# Reading a Charged Helix: A Nanobody Against a Bacterial Antitoxin

The target is a bacterial antitoxin, and the binder is a nanobody. The site poses a mixed chemical problem. One target helix offers two neighbouring acids, then a small greasy patch, then a lysine, with polar loops close by. A binder must answer negative charge, positive charge and bare hydrophobic surface within a short span. Every structure and every outcome below comes from computation; nothing here has been tested at the bench.

Target sequence: MLAVNYSTIRENLKTYCDKVTDESETVIVTRKGEKNVVLISLEEWNALQKAARNAEYLAMLDRSIEQLSSGNGQSHELIEVNDE

Starting binder sequence: QVQLQESGGGLVQAGSSLRLACAATGSTSSITAMGWYRQAPGKQRGMVAIIVKSGLTLYADSVKGRFTISRDNAKNTVYLQMNSLKPEDTATYYCHADVVTSRGGGVDYNDYWGQGTQVTVSS

Computed backbone of the complex, before any changes:
Amino acid sequence: MLAVNYSTIRENLKTYCDKVTDESETVIVTRKGEKNVVLISLEEWNALQKAARNAEYLAMLDRSIEQLSSGNGQSHELIEVNDE
Amino acid sequence: QVQLQESGGGLVQAGSSLRLACAATGSTSSITAMGWYRQAPGKQRGMVAIIVKSGLTLYADSVKGRFTISRDNAKNTVYLQMNSLKPEDTATYYCHADVVTSRGGGVDYNDYWGQGTQVTVSS
């Protein structure tokens, strides 16, 4: 993980994008007022989001099972982030 | 294609620790993320922890602060250190790999799973 200030990123954007996609690097772009951003590859972002959606769905299911004793159960459809 | 082999499961007392390992073989350069999922009887398979190529990690809320995922890139192996185990951690633990491959004008996403290793935590 690299922390790089905004001015350096602006001057070398291709280089840091290539590090992210080709060298599997995570880059933190530091900015005034701690308004920082993260550069990560789209492929890694999608893997993280898929895993996060699975965890959120199961937490929701656990809450719904607890609510079944009240007679208020409904199915919640799983959201898949890859393929059909 | 990727093949995954888990090890390190067993029967332990509550409060104990276990370390799971998952070795990846085959076309491992296309792996974008590896991690652990678990499934208890009557429940769906759920994410426990993942680690992506860049080293970023994600944990299920139920295991944060107790479990640590790590990777040895030289061995293409991920580990799950499980501390302060509870009976509710009892499950079959599956290694998982996300694989992304380029072809033609598109990108293919594939999932690979290990055979699973049983972790049983008695109270």
């Amino acid at each position: 993980m690299l922390a790089v200030n905004y001015s350096t990123i602006r001057e070398n954007l291709k280089t840091y994008c290539d590090k992210v996609t080709d060298e599997s690097e995570t880059v933190i772009v530091t900015r005034k007022g701690e308004k920082n951003v993260v550069l990560i590859s789209l492929e890694e972002w999608n893997a993280l989001q898929k895993a996060a959606r699975n965890a959120e769905y199961l937490a929701m299911l656990d809450r719904s099972i607890e609510q079944l004793s009240s007679g208020n159960g409904q199915s919640h459809e799983l959201i898949e982030v890859n393929d059909e | 294609q990727v093949q995954l082999q888990e090890s390190g499961g067993g029967l332990v007392q509550a409060g104990s620790s276990l370390r799971l390992a998952c070795a990846a073989t085959g076309s491992t350069s296309s792996i974008t993320a590896m991690g652990w999922y678990r499934q208890a009887p009557g429940k769906q398979r759920g994410m426990v922890a993942i680690i992506v190529k860049s080293g970023l990690t994600l944990y299920a809320d139920s295991v944060k602060g107790r479990f640590t995922i790590s990777r040895d890139n030289a061995k293409n192996t991920v580990y799950l250190q499980m501390n302060s185990l509870k009976p509710e951690d009892t499950a079959t633990y599956y290694c998982h790999a996300d694989v992304v491959t380029s072809r033609g004008g598109g990108v293919d996403y594939n999932d690979y799973w290990g055979q699973g290793t049983q972790v049983t935590v008695s109270s």

In the starting model, binder Asp98 and Asp111 form salt bridges with target Lys50, binder Ser54 hydrogen-bonds near target Glu44, and binder Ile50 and Leu58 cover the greasy patch. Each step below mutates the working design, which changes only when a variant is predicted to beat it.

## Step 1: Ser54Met and Asp111Gly

How do Ser54Met, in CDR2, and Asp111Gly, in CDR3, alter the way the binder recognises the target?

Prediction: recognition becomes far worse, so the working design stays as it is. Ser54 hydrogen-bonds to target Thr26 and Glu44, and its backbone also bonds to Glu44. Asp111 pairs with target Lys50. The variant has no trustworthy modelled pose, so its new contacts can't be read. A likely reason is that methionine's side chain can't replace the hydrogen bonds, nor glycine the charge.

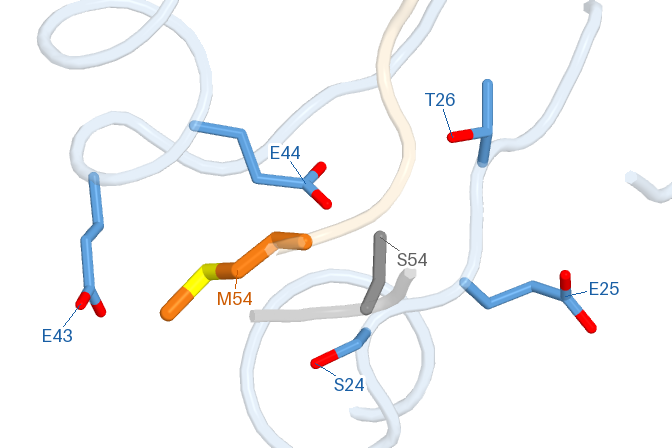
Ser54Met in close-up, with the old side chain gray, the new one orange and target residues, including Thr26 and Glu44, blue. In every panel, a dashed line is a polar contact in that particular model; the description keeps to bonds found in a majority of the models.

## Step 2: Ala33Glu and Lys53Val

Is binding better after Ala33Glu, in CDR1, and Lys53Val, in CDR2, or not?

Prediction: not better; it is far worse, and neither mutation is kept. Ala33 only brushes target Ala47, while Lys53 packs against target Ser24. No reliable pose emerges for the variant. Perhaps the larger, negatively charged Glu33 fits poorly near the target's acids, while Val53 gives up a positive charge there.

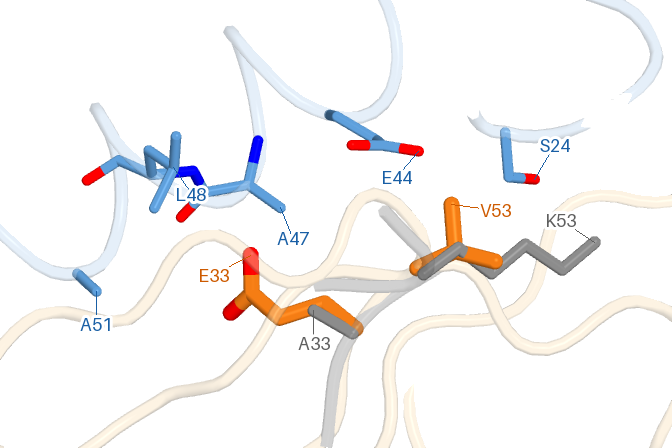
Lys53Val and Ala33Glu laid onto the earlier design's pose, near target Ser24, Glu44 and Ala47.

## Step 3: Gly106Asp and Tyr109Phe

Is binding lost with Gly106Asp and Tyr109Phe, both in CDR3?

Prediction: no, it is gained, and both mutations enter the working design. Tyr109 barely meets target Asn46; Phe109 packs on Asn46 and Lys50. Neither Gly106 nor Asp106 makes a steady contact. Nearby, binder Val100 adds packing on target Ala47, and Val107 on Asn46. The less polar phenylalanine ring may favour this closer packing, though the two mutations aren't separated.

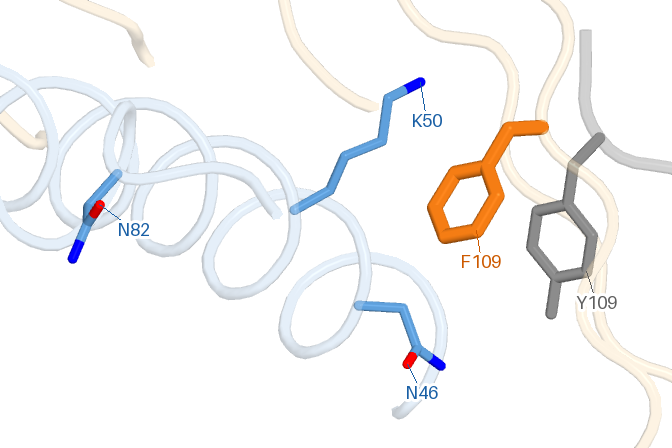
Tyr109Phe in close-up, with target Asn46, Lys50 and Asn82.

## Step 4: Lys53Arg and Val100Pro

Is binding to the target preserved in the variant with Lys53Arg, in CDR2, and Val100Pro, in CDR3?

Prediction: preserved and improved, so both mutations are carried forward. Arg53 still packs on target Ser24 and adds a salt bridge with Glu43. Pro100 keeps Val100's packing on Glu43 but loses Ala47. Elsewhere, binder Thr32 gains a hydrogen bond to Glu43, and Phe109 trades Lys50 for Ala47. The opposite charges of Arg53 and Glu43 plausibly help, but Pro100 arrives at the same time.

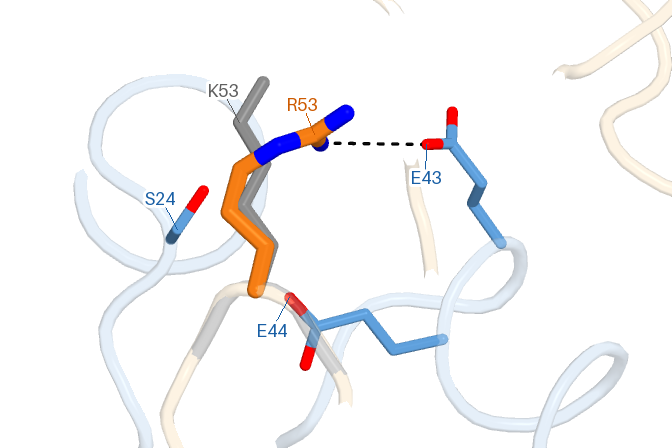
Lys53Arg in close-up, with target Ser24, Glu43 and Glu44.

## Step 5: Val52Thr, Ser54Gly and Phe109Tyr

Explain how Val52Thr and Ser54Gly, in CDR2, together with Phe109Tyr, in CDR3, change binding to the target.

Prediction: they erode it severely, and the working design stands. Thr52 hydrogen-bonds to target Glu44 and still packs on Leu48. Gly54 keeps only the backbone hydrogen bond to Glu44. Tyr109 packs on Lys50 instead of Glu43, Asn46 and Ala47. The whole pose shifts, and binder Thr32 loses its hydrogen bond to Glu43. Glycine's lack of a side chain probably contributes, but the three effects can't be divided.

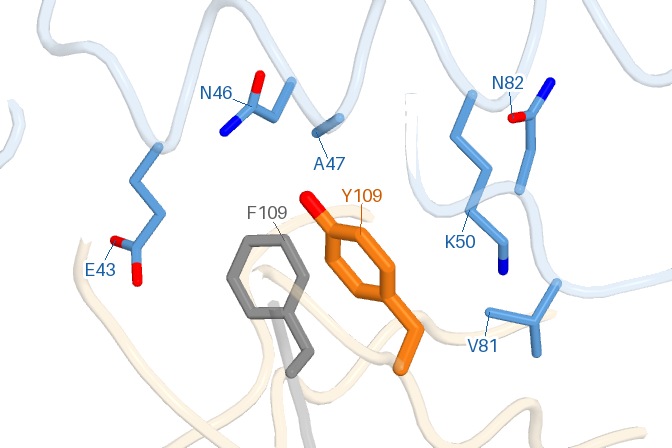
Phe109Tyr in close-up, with target Asn46, Ala47 and Lys50 among the residues drawn.

## Step 6: Tyr59Lys and Pro100Arg

Does the variant with Tyr59Lys, in CDR2, and Pro100Arg, in CDR3, bind the target less well than the working design?

Prediction: yes, far less well, so neither mutation is kept. Tyr59 has no steady target contact, and Pro100 packs on target Glu43. The variant's pose is unreliable. By charge alone, arginine beside a glutamate looks promising, so the contacts don't explain this result.

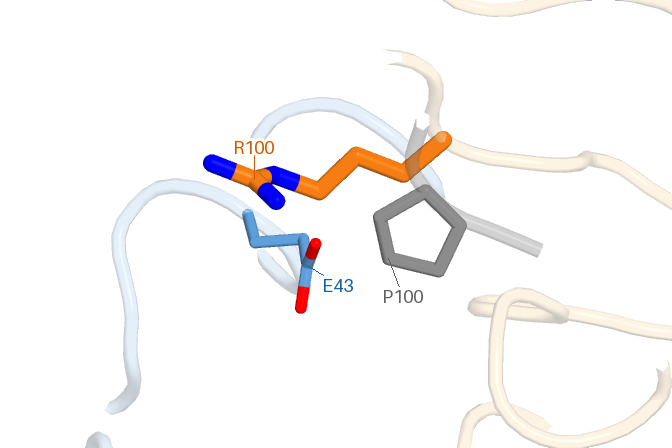
Pro100Arg in close-up, beside target Glu43.

## Step 7: Val52Thr and Pro100Val

How do Val52Thr, in CDR2, and Pro100Val, in CDR3, alter the way the binder recognises the target?

Prediction: recognition is far worse, and the working design is unchanged. Locally, little seems missing: Thr52 keeps its packing on target Glu44 and Leu48 and adds a hydrogen bond to Glu44, while Val100 still packs on Glu43. The losses lie nearby, where binder Thr32 gives up its hydrogen bond to Glu43 and Phe109 its packing on Ala47. These may matter, but they hardly account for so large a drop.

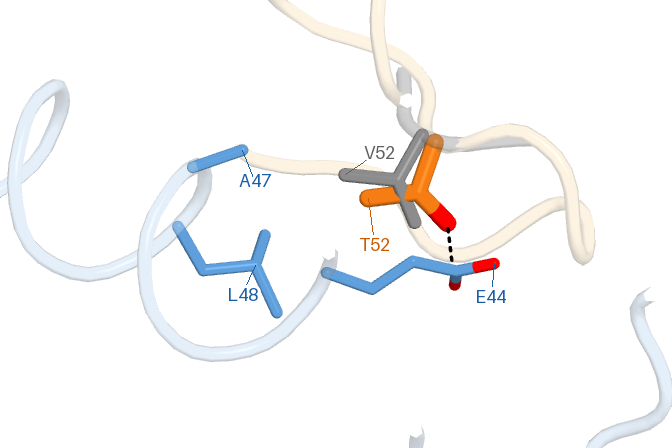
Val52Thr in close-up, with target Glu44, Ala47 and Leu48.

## Step 8: Leu56Met, Pro100Arg and Phe109Arg

Is binding better after Leu56Met, in CDR2, with Pro100Arg and Phe109Arg, in CDR3, or not?

Prediction: not better but far worse, and all three are dropped. Leu56 makes only light contact with target residues such as Ile40 and Leu48. Pro100 packs on Glu43, and Phe109 on Glu43, Asn46 and Ala47. No dependable pose replaces these contacts. Swapping an aromatic ring for a charged chain at 109 is one plausible cost, though not an isolated one.

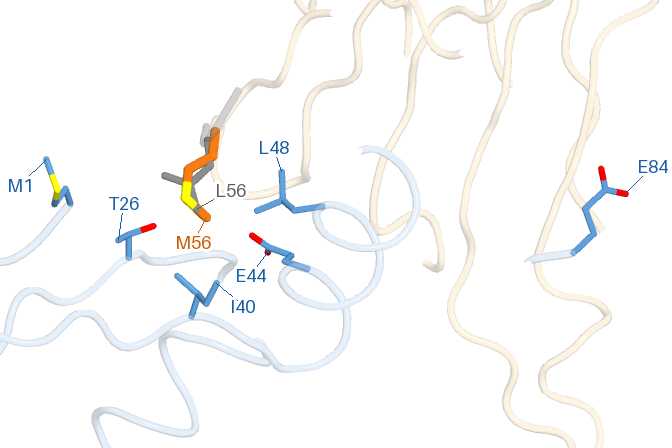
Leu56Met in close-up, with target Met1, Ile40 and Leu48 among the residues drawn.

## Step 9: Arg53Lys and Leu58Ala

Is binding lost with Arg53Lys and Leu58Ala, both in CDR2?

Prediction: no, it is about the same, and the working design keeps Arg53 and Leu58. Lys53 still packs on target Ser24 but lacks the salt bridge with Glu43. Ala58 gives up packing on target Ala51 and Ala52 and just grazes Leu48. Smaller contacts with no visible penalty are a puzzle that the model leaves open.

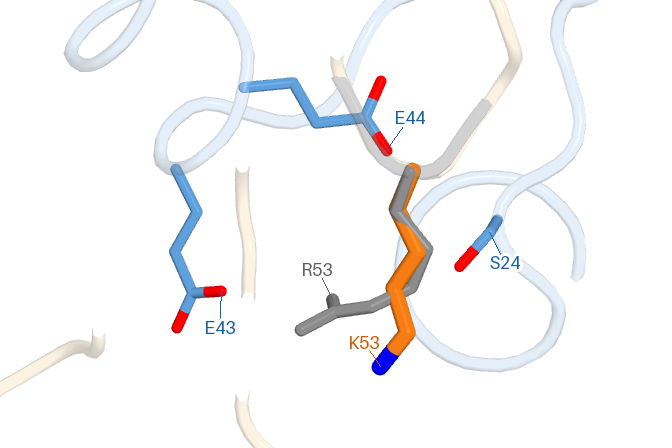
Arg53Lys in close-up, with target Ser24, Glu43 and Glu44.

## Step 10: Ile50Thr, Val107Ala and Asn110Tyr

Is binding to the target preserved in the variant with Ile50Thr, in CDR2, plus Val107Ala and Asn110Tyr, in CDR3?

Prediction: preserved and improved; all three join the working design. Thr50 keeps packing on target Ala51 but leaves Leu48. Ala107 packs on Asn46, which Val107 only brushed, and position 110 has no steady contact before or after. In the framework, binder Tyr37 now packs on and hydrogen-bonds to target Asn54, and Arg38 forms a salt bridge with Glu56. These new polar contacts may explain the gain, but no single mutation can claim it.

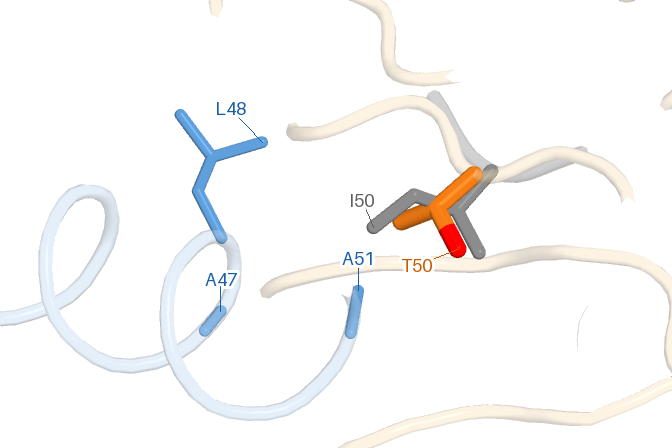
Ile50Thr in close-up, with target Ala47, Leu48 and Ala51.

## Step 11: Val52Asn and Arg53Asn

Explain how Val52Asn and Arg53Asn, both in CDR2, change binding to the target.

Prediction: they erode it badly, so neither is kept. Val52 packs on target Glu44 and Leu48; Arg53 packs on Ser24 and pairs with Glu43. The variant yields no credible pose. Asparagine is more polar than valine and lacks arginine's charge, which may leave both Leu48 and Glu43 poorly answered.

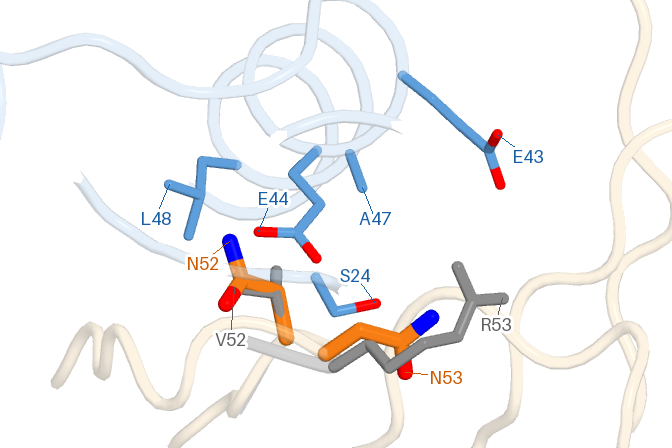
Val52Asn and Arg53Asn laid onto the earlier design's pose, near target Glu43, Glu44 and Leu48.

## Step 12: Ala33Phe and Asp98Tyr

Does the variant with Ala33Phe, in CDR1, and Asp98Tyr, in CDR3, bind the target less well than the working design?

Prediction: yes, far less well, and both mutations are set aside. Ala33 lightly touches target Ala47, while Asp98 packs on and forms a salt bridge with Lys50. The new pose can't be trusted. Phe33 may be too bulky, and Tyr98 lacks the negative charge; either or both could matter.

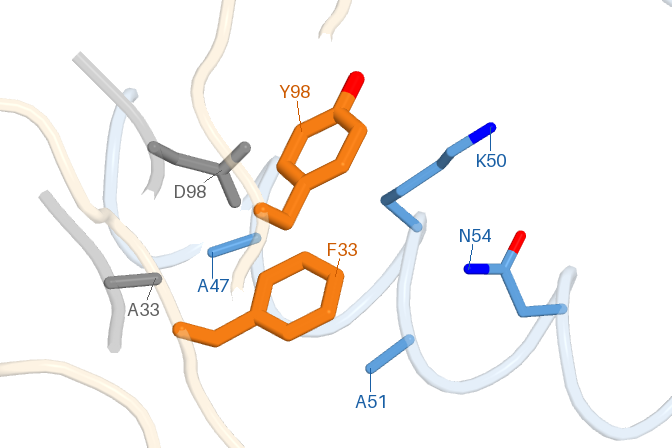
Ala33Phe and Asp98Tyr in close-up, with target Ala47, Lys50 and Asn54 among the residues drawn.

## Step 13: Thr32Val and Ser102Thr

How do Thr32Val, in CDR1, and Ser102Thr, in CDR3, alter the way the binder recognises the target?

Prediction: recognition is about the same, so the working design keeps Thr32 and Ser102. Val32 still packs on target Glu43 and Glu44 but loses the hydrogen bond to Glu43. Thr102 adds only a faint touch on Glu43. Perhaps the retained packing matters more here than that hydrogen bond.

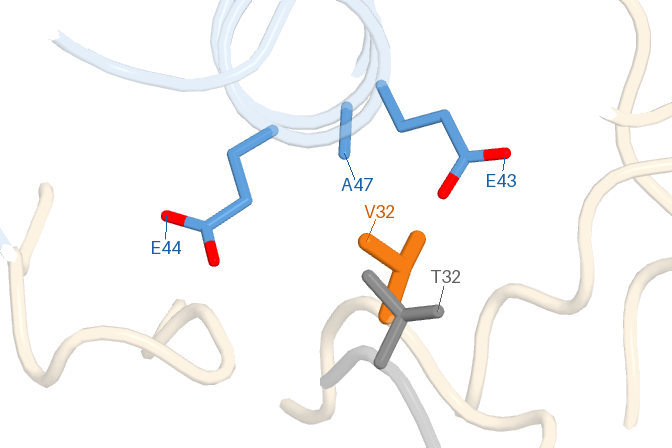
Thr32Val in close-up, with target Glu43, Glu44 and Ala47.

## Step 14: Thr32Asn and Asp98Tyr

Is binding better after Thr32Asn, in CDR1, and Asp98Tyr, in CDR3, or not?

Prediction: not better; it is worse, and neither is adopted. Asn32 packs only on target Glu43, without Thr32's hydrogen bond or its packing on Glu44. Tyr98 packs on Lys50 and Ala51 and hydrogen-bonds to Asn54, but the salt bridge is gone. Binder Asp111 loses its own salt bridge with Lys50 too. Leaving that lysine without an acidic partner is a plausible cost.

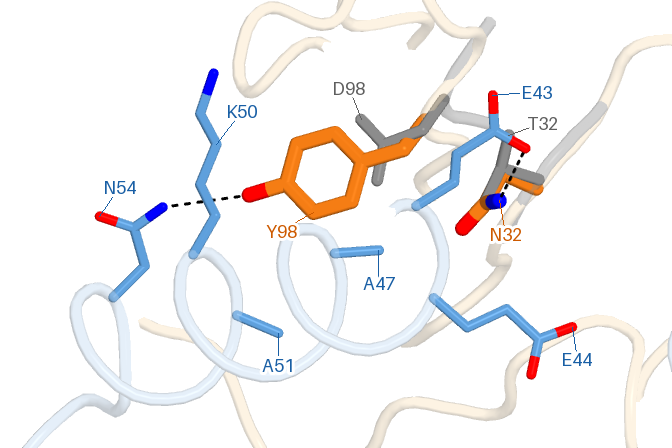
Asp98Tyr and Thr32Asn in close-up, with target Glu43, Lys50 and Asn54 among the residues drawn.

## Step 15: Thr32Leu, Ser54Pro and Asp106Trp

Is binding lost with Thr32Leu, in CDR1, Ser54Pro, in CDR2, and Asp106Trp, in CDR3?

Prediction: yes, binding declines, and the working design remains. Leu32 keeps packing on target Glu43 and Glu44 without the hydrogen bond. Pro54 has no steady contact, so the bonds to Thr26 and Glu44 vanish. Trp106 gains a backbone hydrogen bond to Asn46. Binder Arg53 reaches Ser24, Thr26 and Glu44 with new polar contacts, which seem not to make up for those lost at 54.

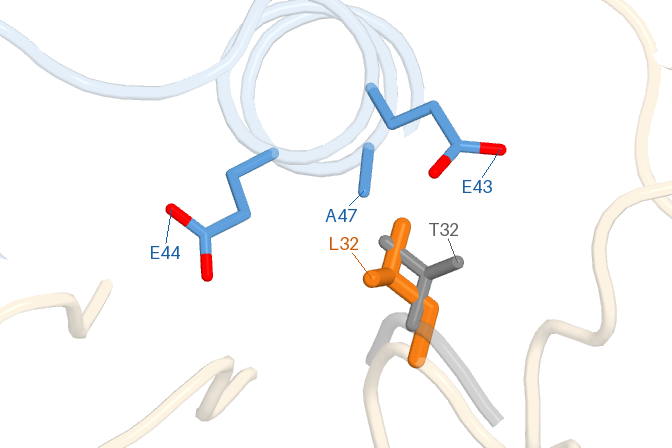
Thr32Leu in close-up, with target Glu43, Glu44 and Ala47.

## Step 16: Thr50Ile, Tyr59Phe and Asp98Pro

Is binding to the target preserved in the variant with Thr50Ile and Tyr59Phe, in CDR2, and Asp98Pro, in CDR3?

Prediction: no, it is greatly reduced, and none of the three is kept. Thr50 packs on target Ala51, Tyr59 grazes Asn82, and Asp98 holds Lys50 by packing and charge. No reliable pose shows what follows. Proline can't supply the lost negative charge, a likely but unisolated part of the problem.

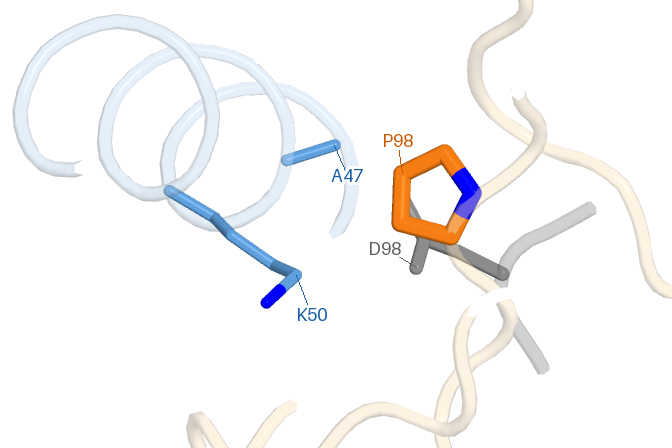
Asp98Pro in close-up, with target Ala47 and Lys50.

## Step 17: Ser54Val and Tyr59Arg

Explain how Ser54Val and Tyr59Arg, both in CDR2, change binding to the target.

Prediction: they erode it heavily, and the working design stays put. Ser54 makes its hydrogen bonds to target Thr26 and Glu44, while Tyr59 only skims Asn82. The variant's pose is not dependable. Valine's nonpolar side chain can't form those hydrogen bonds, which may be part of the cause.

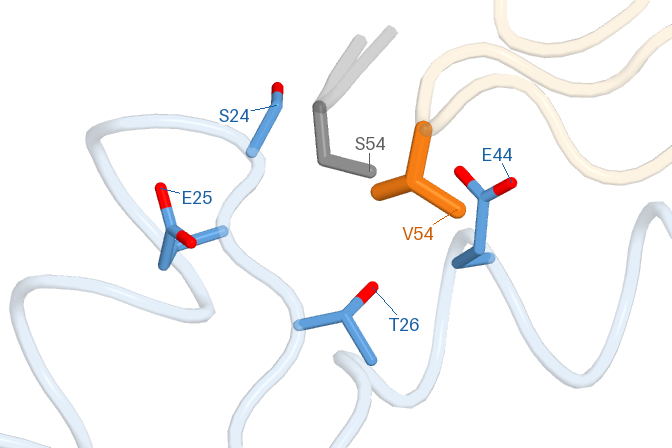
Ser54Val in close-up, with target Ser24, Thr26 and Glu44 among the residues drawn.

## The design that stands

The best design overall is the one reached at step 10. It carries Ile50Thr, Lys53Arg, Val100Pro, Gly106Asp, Val107Ala, Tyr109Phe and Asn110Tyr, and is predicted to bind far better than the start, with moderate confidence in its modelled interface.

Final binder sequence: QVQLQESGGGLVQAGSSLRLACAATGSTSSITAMGWYRQAPGKQRGMVATIVRSGLTLYADSVKGRFTISRDNAKNTVYLQMNSLKPEDTATYYCHADVPTSRGGDADFYDYWGQGTQVTVSS

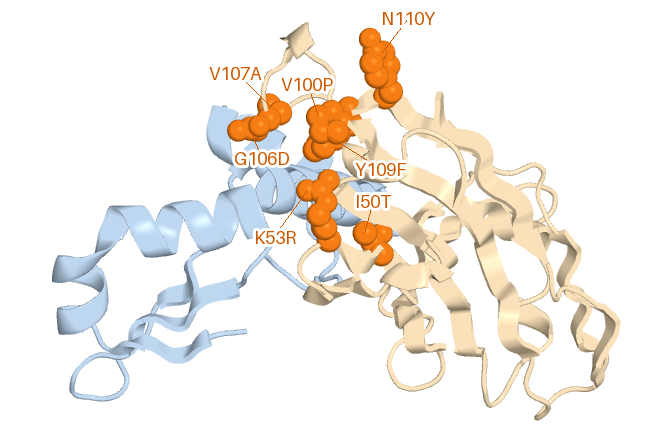
The whole final complex, with the target pale blue, the binder pale orange and the side chains that differ from the start shown as orange spheres.

## What this target wants from a binder

The predictions favour matching each stretch of the helix in kind. For target Lys50, they favour acids at binder 98 and 111; every variant that removes one is predicted to be worse, though always alongside another mutation. For target Thr26 and Glu44, they favour a small hydrogen-bonding serine at 54: methionine, glycine, proline and valine all appear in losing variants.

Over target Leu48 and Glu44, valine at 52 looks preferable to threonine or asparagine. Near Asn46 and Ala47, phenylalanine at 109 looks better than tyrosine or arginine. Position 33 seems to want something small, since glutamate and phenylalanine both appear in failures. At 100, proline fares better than valine or arginine, for reasons the contacts leave unclear.

Other positions look more forgiving. A positive charge at 53 suits the nearby acids, and lysine may serve as well as arginine. Valine is tolerated at 32, and alanine at 58. Tyr59 deserves caution: it touches little, yet every variant that changes it is predicted to fail. Since mutations nearly always arrive in company, each of these preferences is a lead to test singly, not a rule.